# Tuning a nanobody against a glycerophosphodiester phosphodiesterase

The target is a glycerophosphodiester phosphodiesterase family protein from Eubacteriales, possibly a single domain of it. The site spans a helix, neighbouring strands and loops, and the binder is a 125-residue nanobody.

Target: MKVFAHRGFSYKYPENTLLAFKEALKLDIYGIELDVHKSKDGKLVVIHDEDIKRTFKGNGKVKDYTFEELRNFKCNKEEFENNEDCKIPLLEEVFNLIKDKDIVLNIEIKNDVIDYENIEKDVLDLIKEYNLERKILISSFNHKALEKVKI

Starting nanobody: QVQLVESGGGSVQAGGSLRLSCAASGYTFSDLNVGWFRQAPGKEREGVAALIAIYDFTYYADSVKGRFTVSLDNAKNTVYLQMNSLKPEDTALYYCAATSLERLLNFLPEFYDYWGQGTQVTVSA

Computed backbone of the complex, before any changes:
Amino acid sequence: MKVFAHRGFSYKYPENTLLAFKEALKLDIYGIELDVHKSKDGKLVVIHDEDIKRTFKGNGKVKDYTFEELRNFKCNKEEFENNEDCKIPLLEEVFNLIKDKDIVLNIEIKNDVIDYENIEKDVLDLIKEYNLERKILISSFNHKALEKVKI
Amino acid sequence: QVQLVESGGGSVQAGGSLRLSCAASGYTFSDLNVGWFRQAPGKEREGVAALIAIYDFTYYADSVKGRFTVSLDNAKNTVYLQMNSLKPEDTALYYCAATSLERLLNFLPEFYDYWGQGTQVTVSA
Repeated sequence: MKVFAHRGFSYKYPENTLLAFKEALKLDIYGIELDVHKSKDGKLVVIHDEDIKRTFKGNGKVKDYTFEELRNFKCNKEEFENNEDCKIPLLEEVFNLIKDKDIVLNIEIKNDVIDYENIEKDVLDLIKEYNLERKILISSFNHKALEKVKI
Repeated sequence: QVQLVESGGGSVQAGGSLRLSCAASGYTFSDLNVGWFRQAPGKEREGVAALIAIYDFTYYADSVKGRFTVSLDNAKNTVYLQMNSLKPEDTALYYCAATSLERLLNFLPEFYDYWGQGTQVTVSA
């Protein structure tokens, strides 16, 4: 059985943060799962919900903020709110964290509620830039892109 | 049920070319992610090339970049692996493999659902 840390070590640490991923890497696990959205300025960001409210102090959609603005929101877990590794990460920051580790990264692209232009290609291009093709599994796509051939 | 059948293997001298074909029945390749894998005797199966058909996006192992090209012929429902500038190190049993579009691209064979029986490629010095 292959064990993935869902949104990192999210039982103990803030989900989908660098801290949760760093702590997951200390475990005897096969991989890490994370979720990707796209910011207003086109950055690939790691967070589960379309809205920041559940996991960060603030309101509104990820797509309506620049990455610089997103980075300023503090996480909702008080003991970690001042931790620099508990801010909304770039996907690229996670790639830098895992590139020298023997780990598989499962990327869920959250393009089924909000239709982010080119997010799938942007993720694939970043994987190619980092030479991570052998370490990455991508799950969940915008079904509209898959369905247009079948209509 | 999906069946994949490879063909086009054979013997060639170093520097030569071969084109492998993978024909599918039961599914269309435009609905699948496709990988080419190879296994030399006594070695583990390794990824060679992969195609995400819906995005026309390809990945290649470093050892074959610039020499191998993967392509899809939708009319024939056939994926090709064009192998140029072949080396003795390319000698292996070559497999075509596929998985659903919901599970995209990697060179990890355990994530591919459908496999052919393989076709032998032998490159002599």

All structures and outcomes here are computed, not measured. Numbering runs sequentially along each chain, with no antibody scheme. Each candidate is compared with the parent, the best design so far.

## L108S

Problem: What would you anticipate for binding from L108S in CDR3?

Solution: A predicted decline. Leu108 rests against target Val104, and with serine the model cannot place the binder reliably. A small polar group is probably a poor partner for that hydrophobic spot.

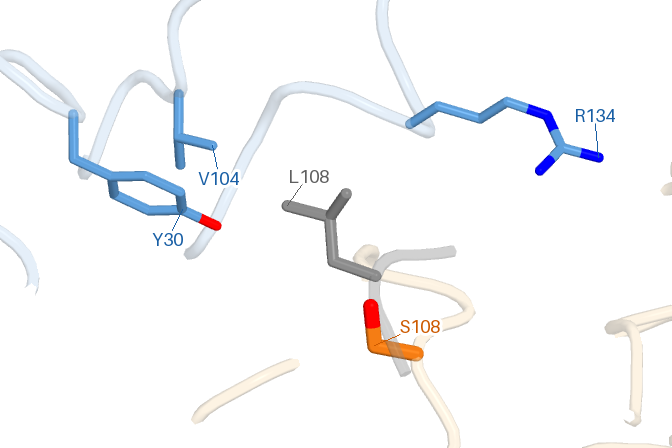
L108S near target Tyr30, Val104 and Arg134, with the old side chain gray, the new one orange and target residues blue. Throughout, dashed lines are the polar contacts of just the one model drawn; the text counts only contacts that most of the models share.

## D31V/I52L

Problem: How is binding affected by D31V in CDR1 with I52L in CDR2?

Solution: Hardly at all, as modelled, so the parent stays. Val31 reaches target Val149, where aspartate had no stable partner, but Leu52 only grazes target Leu124, which isoleucine sat against. Gain and loss may cancel.

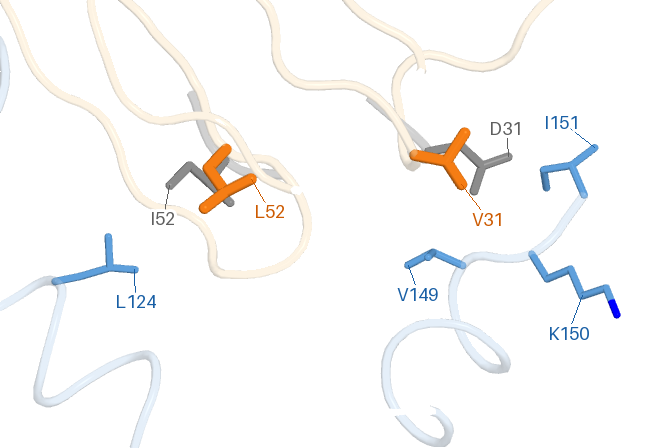
D31V/I52L near target Leu124 and Val149.

## N106L/F111W

Problem: Does binding drop with N106L/F111W, both in CDR3?

Solution: No, predicted binding climbs sharply, making this the new parent. Leu106 settles against target Glu133, which asparagine only brushed. Trp111 keeps phenylalanine's contacts with target Tyr30 and Leu137, adds Lys2 and Phe4, and hydrogen-bonds to Tyr30.

The pose shifts, and binder Phe107 gains a backbone hydrogen bond with target Glu133. Tryptophan's broad ring and NH plausibly suit their pocket, though the substitutions share the credit.

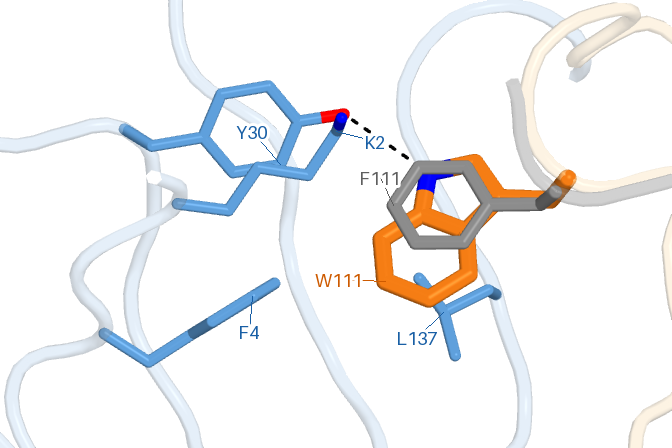
F111W among target Lys2, Phe4, Tyr30 and Leu137.

## I52L/Y59R

Problem: Would you expect I52L/Y59R in CDR2 to loosen the binder's hold?

Solution: Yes, the modelled hold loosens greatly. Ile52 had contacted target Leu124, while Tyr59 lay against target Lys128 and Glu133, hydrogen-bonding to the latter. Now no dependable pose emerges. I52L appeared tolerable earlier, so suspicion falls on arginine, which replaces a ring with positive charge beside a lysine.

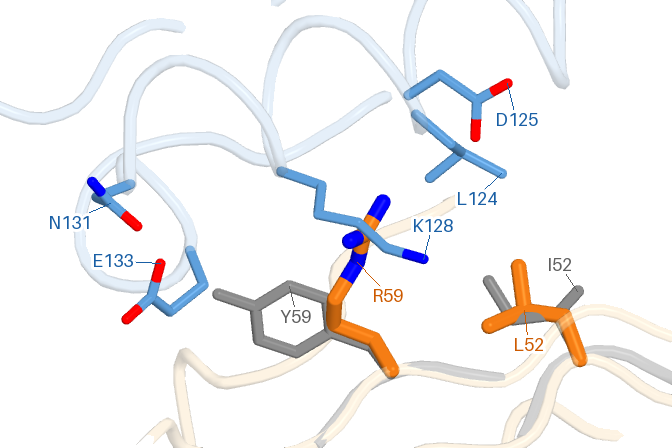
I52L/Y59R laid onto the parent's pose, near target Leu124, Lys128 and Glu133.

## S30F/F107Y

Problem: Does S30F in CDR1 with F107Y in CDR3 make the binder stick better?

Solution: No, predicted binding is much worse. Binder position 30 finds no lasting partner either way. Tyr107 meets target Arg134 but gives up phenylalanine's contact and backbone hydrogen bond with Glu133. The added hydroxyl may displace the loop, though it is not tested alone.

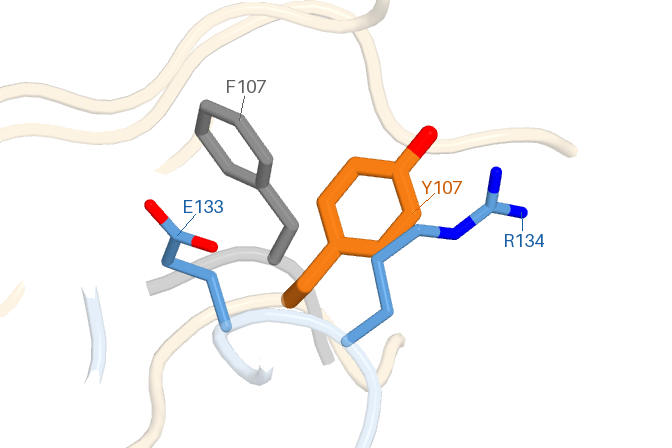
F107Y beside target Glu133 and Arg134.

## W111L

Problem: What outcome would you anticipate from W111L in CDR3?

Solution: A steep predicted decline. Leucine retains target Leu137 but loses Lys2, Phe4 and Tyr30, hydrogen bond included. Hydrophobicity alone seems insufficient without tryptophan's reach.

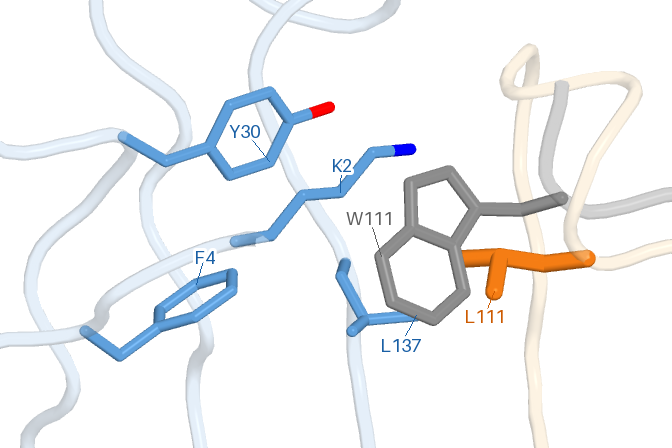
W111L among target Lys2, Phe4, Tyr30 and Leu137.

## R103K

Problem: How does R103K in CDR3 affect binding?

Solution: Negatively, in the model. Arginine skims target Leu137, Ile138 and Phe141, while lysine skims only Leu137 and Ile138. The charge is unchanged, and such faint contacts don't explain the decline.

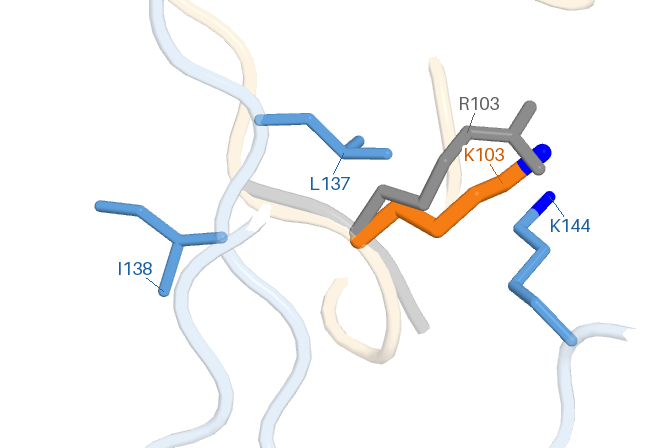
R103K near target Leu137, Ile138 and Lys144.

## L106N/W111L

Problem: Judge L106N/W111L in CDR3: does binding drop?

Solution: Yes, predicted binding drops sharply. Leu106 had engaged target Glu133, and Trp111 the pocket around target Tyr30. Without them, the binder's placement becomes uncertain. W111L is already costly alone, so asparagine's share is unclear.

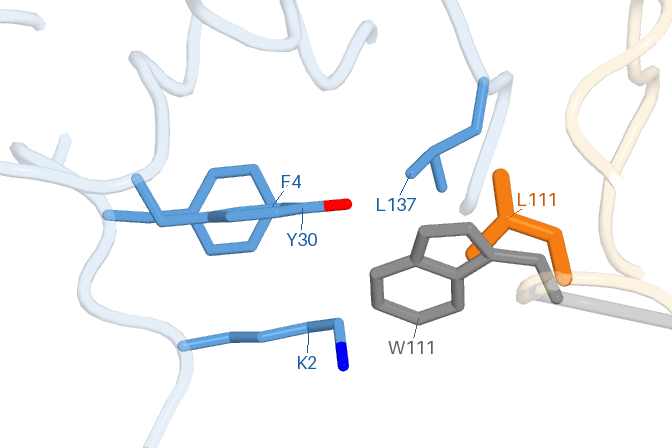
W111L laid onto the parent's pose, near target Lys2, Phe4, Tyr30 and Leu137.

## Y59F

Problem: Would you expect Y59F in CDR2 to loosen the hold?

Solution: No, the predicted hold tightens, and this becomes the parent. Phenylalanine still lies against target Lys128 and Glu133, but has no hydroxyl to hydrogen-bond with Glu133. The ring seems to be what counts. Burying a hydroxyl costs it its bonds to water, which the lost bond may not have repaid.

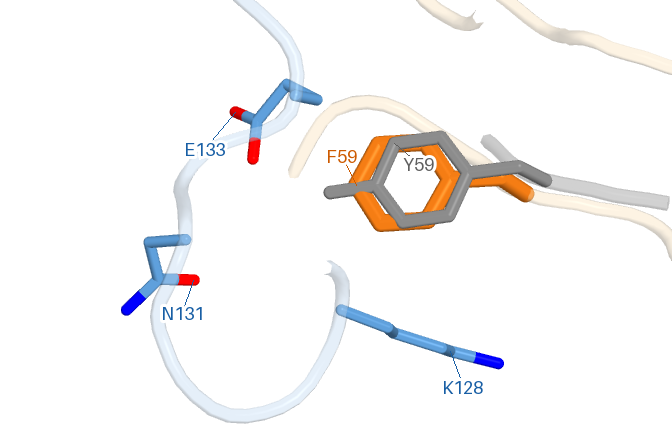
Y59F beside target Lys128 and Glu133.

## S100G/L106G

Problem: Does S100G/L106G in CDR3 help the binder stick?

Solution: No, modelled binding is far worse. Binder position 100 has no consistent contact before or after. Gly106 merely brushes target Glu133 and Ile136, where leucine pressed against Glu133, and binder Trp111 loses its packing with target Tyr30. CDR2 gains contacts, but the added glycines may leave CDR3 too flexible.

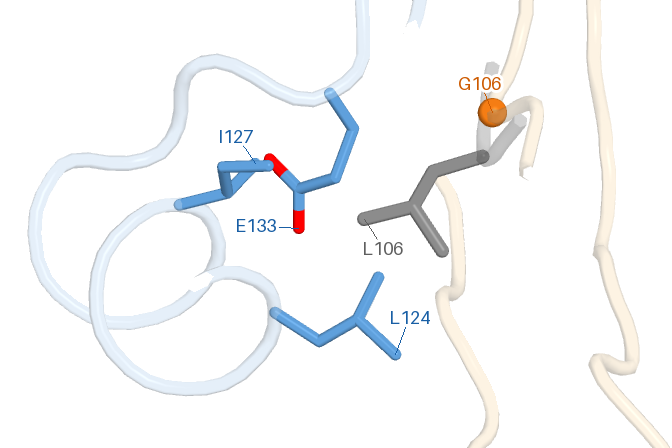
L106G near target Leu124, Ile127 and Glu133.

## I54V/L104F

Problem: What would you anticipate from I54V in CDR2 with L104F in CDR3?

Solution: A predicted decline. Neither residue at binder position 54 holds a contact, and Phe104 keeps leucine's packing and backbone hydrogen bond with target Ile138. The ring may fit awkwardly, but the contacts show no clear cause.

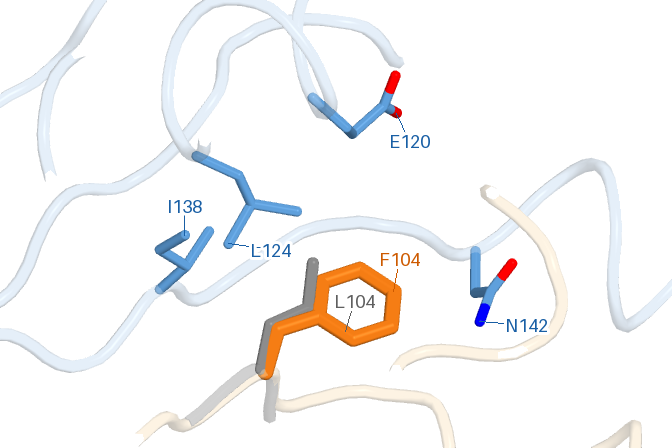
L104F near target Glu120, Leu124 and Ile138.

## F57G/F107M

Problem: How is binding affected by F57G in CDR2 with F107M in CDR3?

Solution: It is predicted to weaken. Glycine surrenders Phe57's contacts with target Lys121 and Leu124. Met107 preserves phenylalanine's interactions with target Glu133 and adds Arg134. The missing ring at 57 is the likelier cause, though binder Trp111 also loses packing with target Tyr30.

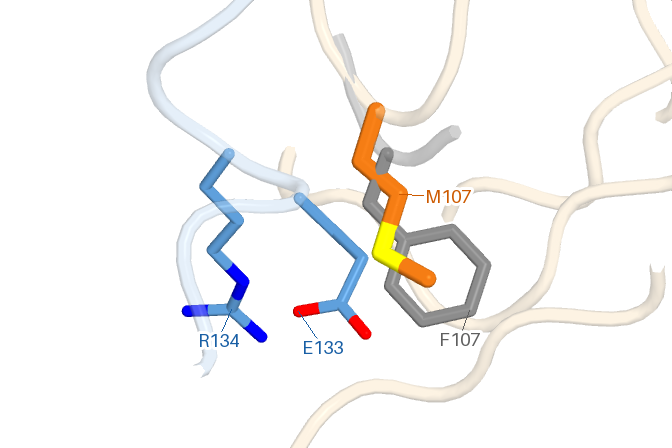
F107M beside target Glu133 and Arg134.

## Y55S

Problem: Does binding drop with Y55S in CDR2?

Solution: Yes, computed binding drops. Tyrosine leans on target Glu120, whereas serine meets target Leu146 as the pose shifts. A larger side chain here may help keep CDR2 seated on the helix.

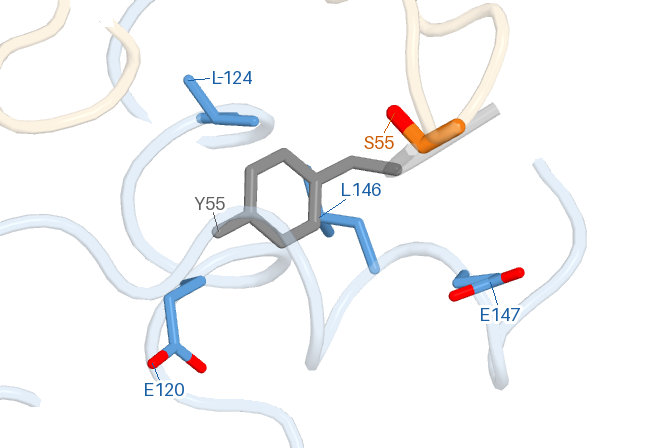
Y55S near target Glu120, Leu124 and Leu146.

## D56N/L104I

Problem: Would you expect D56N in CDR2 with L104I in CDR3 to loosen the hold?

Solution: No, the predicted hold is about the same, and the parent stays. Asn56 loses aspartate's slight touch on target Lys121. Ile104 keeps leucine's packing and backbone bond with target Ile138 and adds Phe141. Either branched hydrophobic residue appears acceptable.

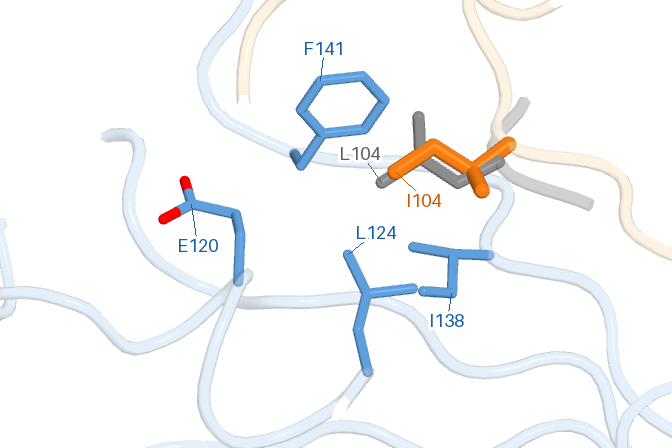
L104I near target Leu124, Ile138 and Phe141.

## W111I

Problem: Does W111I in CDR3 make the binder stick better?

Solution: No, predicted binding is much worse. The pose shifts and isoleucine, like leucine, keeps only target Leu137. It is presumably too short to reach Lys2, Phe4 and Tyr30, and its side chain cannot hydrogen-bond.

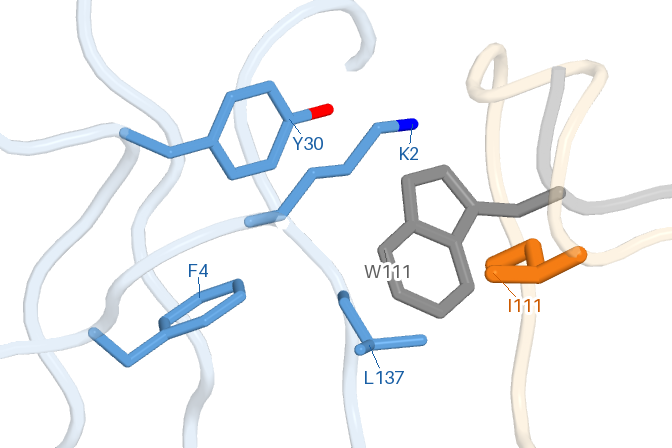
W111I among target Lys2, Phe4, Tyr30 and Leu137.

## Y55L/L105P

Problem: What would you anticipate from Y55L in CDR2 with L105P in CDR3?

Solution: A predicted improvement, which is carried forward. Leu55 trades tyrosine's firm contact with target Glu120 for light ones with Glu120, Leu124 and Phe141. Pro105 keeps leucine's contact with target Leu137. Binder Phe57 and Thr58 engage target Lys128, while Phe59 gains the Leu124 contact that Ile52 loses. Proline may stiffen CDR3 helpfully, but neither substitution is tested alone.

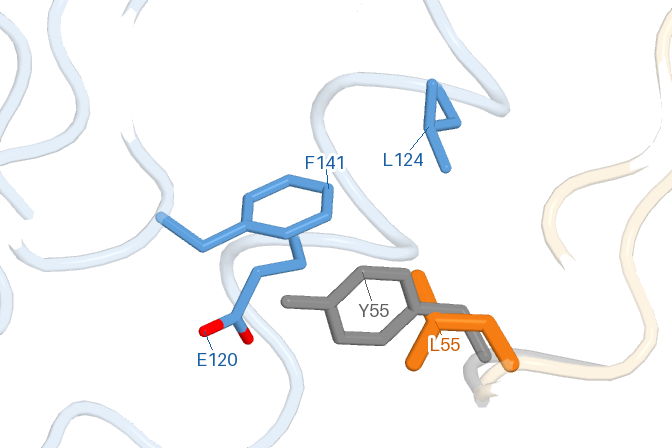
Y55L near target Glu120, Leu124 and Phe141.

## What this target wants

The best design carries Y55L/Y59F/L105P/N106L/F111W. It has a confidently modelled interface and is predicted to bind far better than the starting nanobody.

Final nanobody: QVQLVESGGGSVQAGGSLRLSCAASGYTFSDLNVGWFRQAPGKEREGVAALIAILDFTFYADSVKGRFTVSLDNAKNTVYLQMNSLKPEDTALYYCAATSLERLPLFLPEWYDYWGQGTQVTVSA

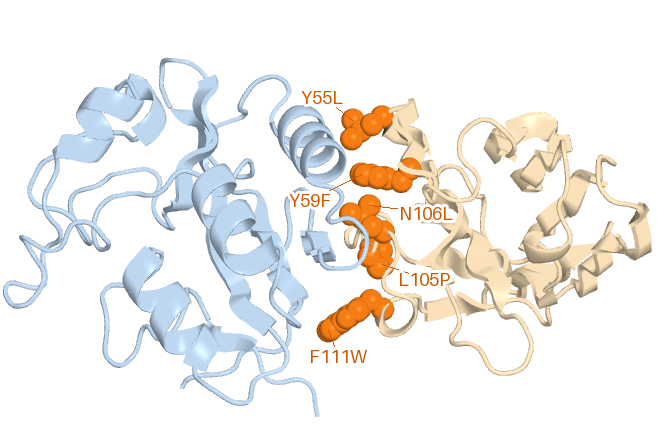
The final complex, with the target pale blue, the binder pale orange and side chains that differ from the start as orange spheres.

In CDR3, the predictions favor tryptophan at 111, spanning target Lys2, Phe4, Tyr30 and Leu137. They also favor hydrophobic residues from 104 to 108: leucine or isoleucine, then proline, leucine, phenylalanine and leucine. Backbone hydrogen bonds secure this loop, joining binder Glu102, Leu104 and Phe107 to target Ser140, Ile138 and Glu133, respectively.

In CDR2, they favor phenylalanines at 57 and 59 against the target helix around Leu124 and Lys128, with leucine at 55 in the company of Pro105.

They disfavor leucine or isoleucine at 111, serine at 55 or 108, and lysine at 103. Arg59, Tyr107, Phe104 and glycine at 57 or 106 also look risky for the binder, although each appears only in a paired substitution.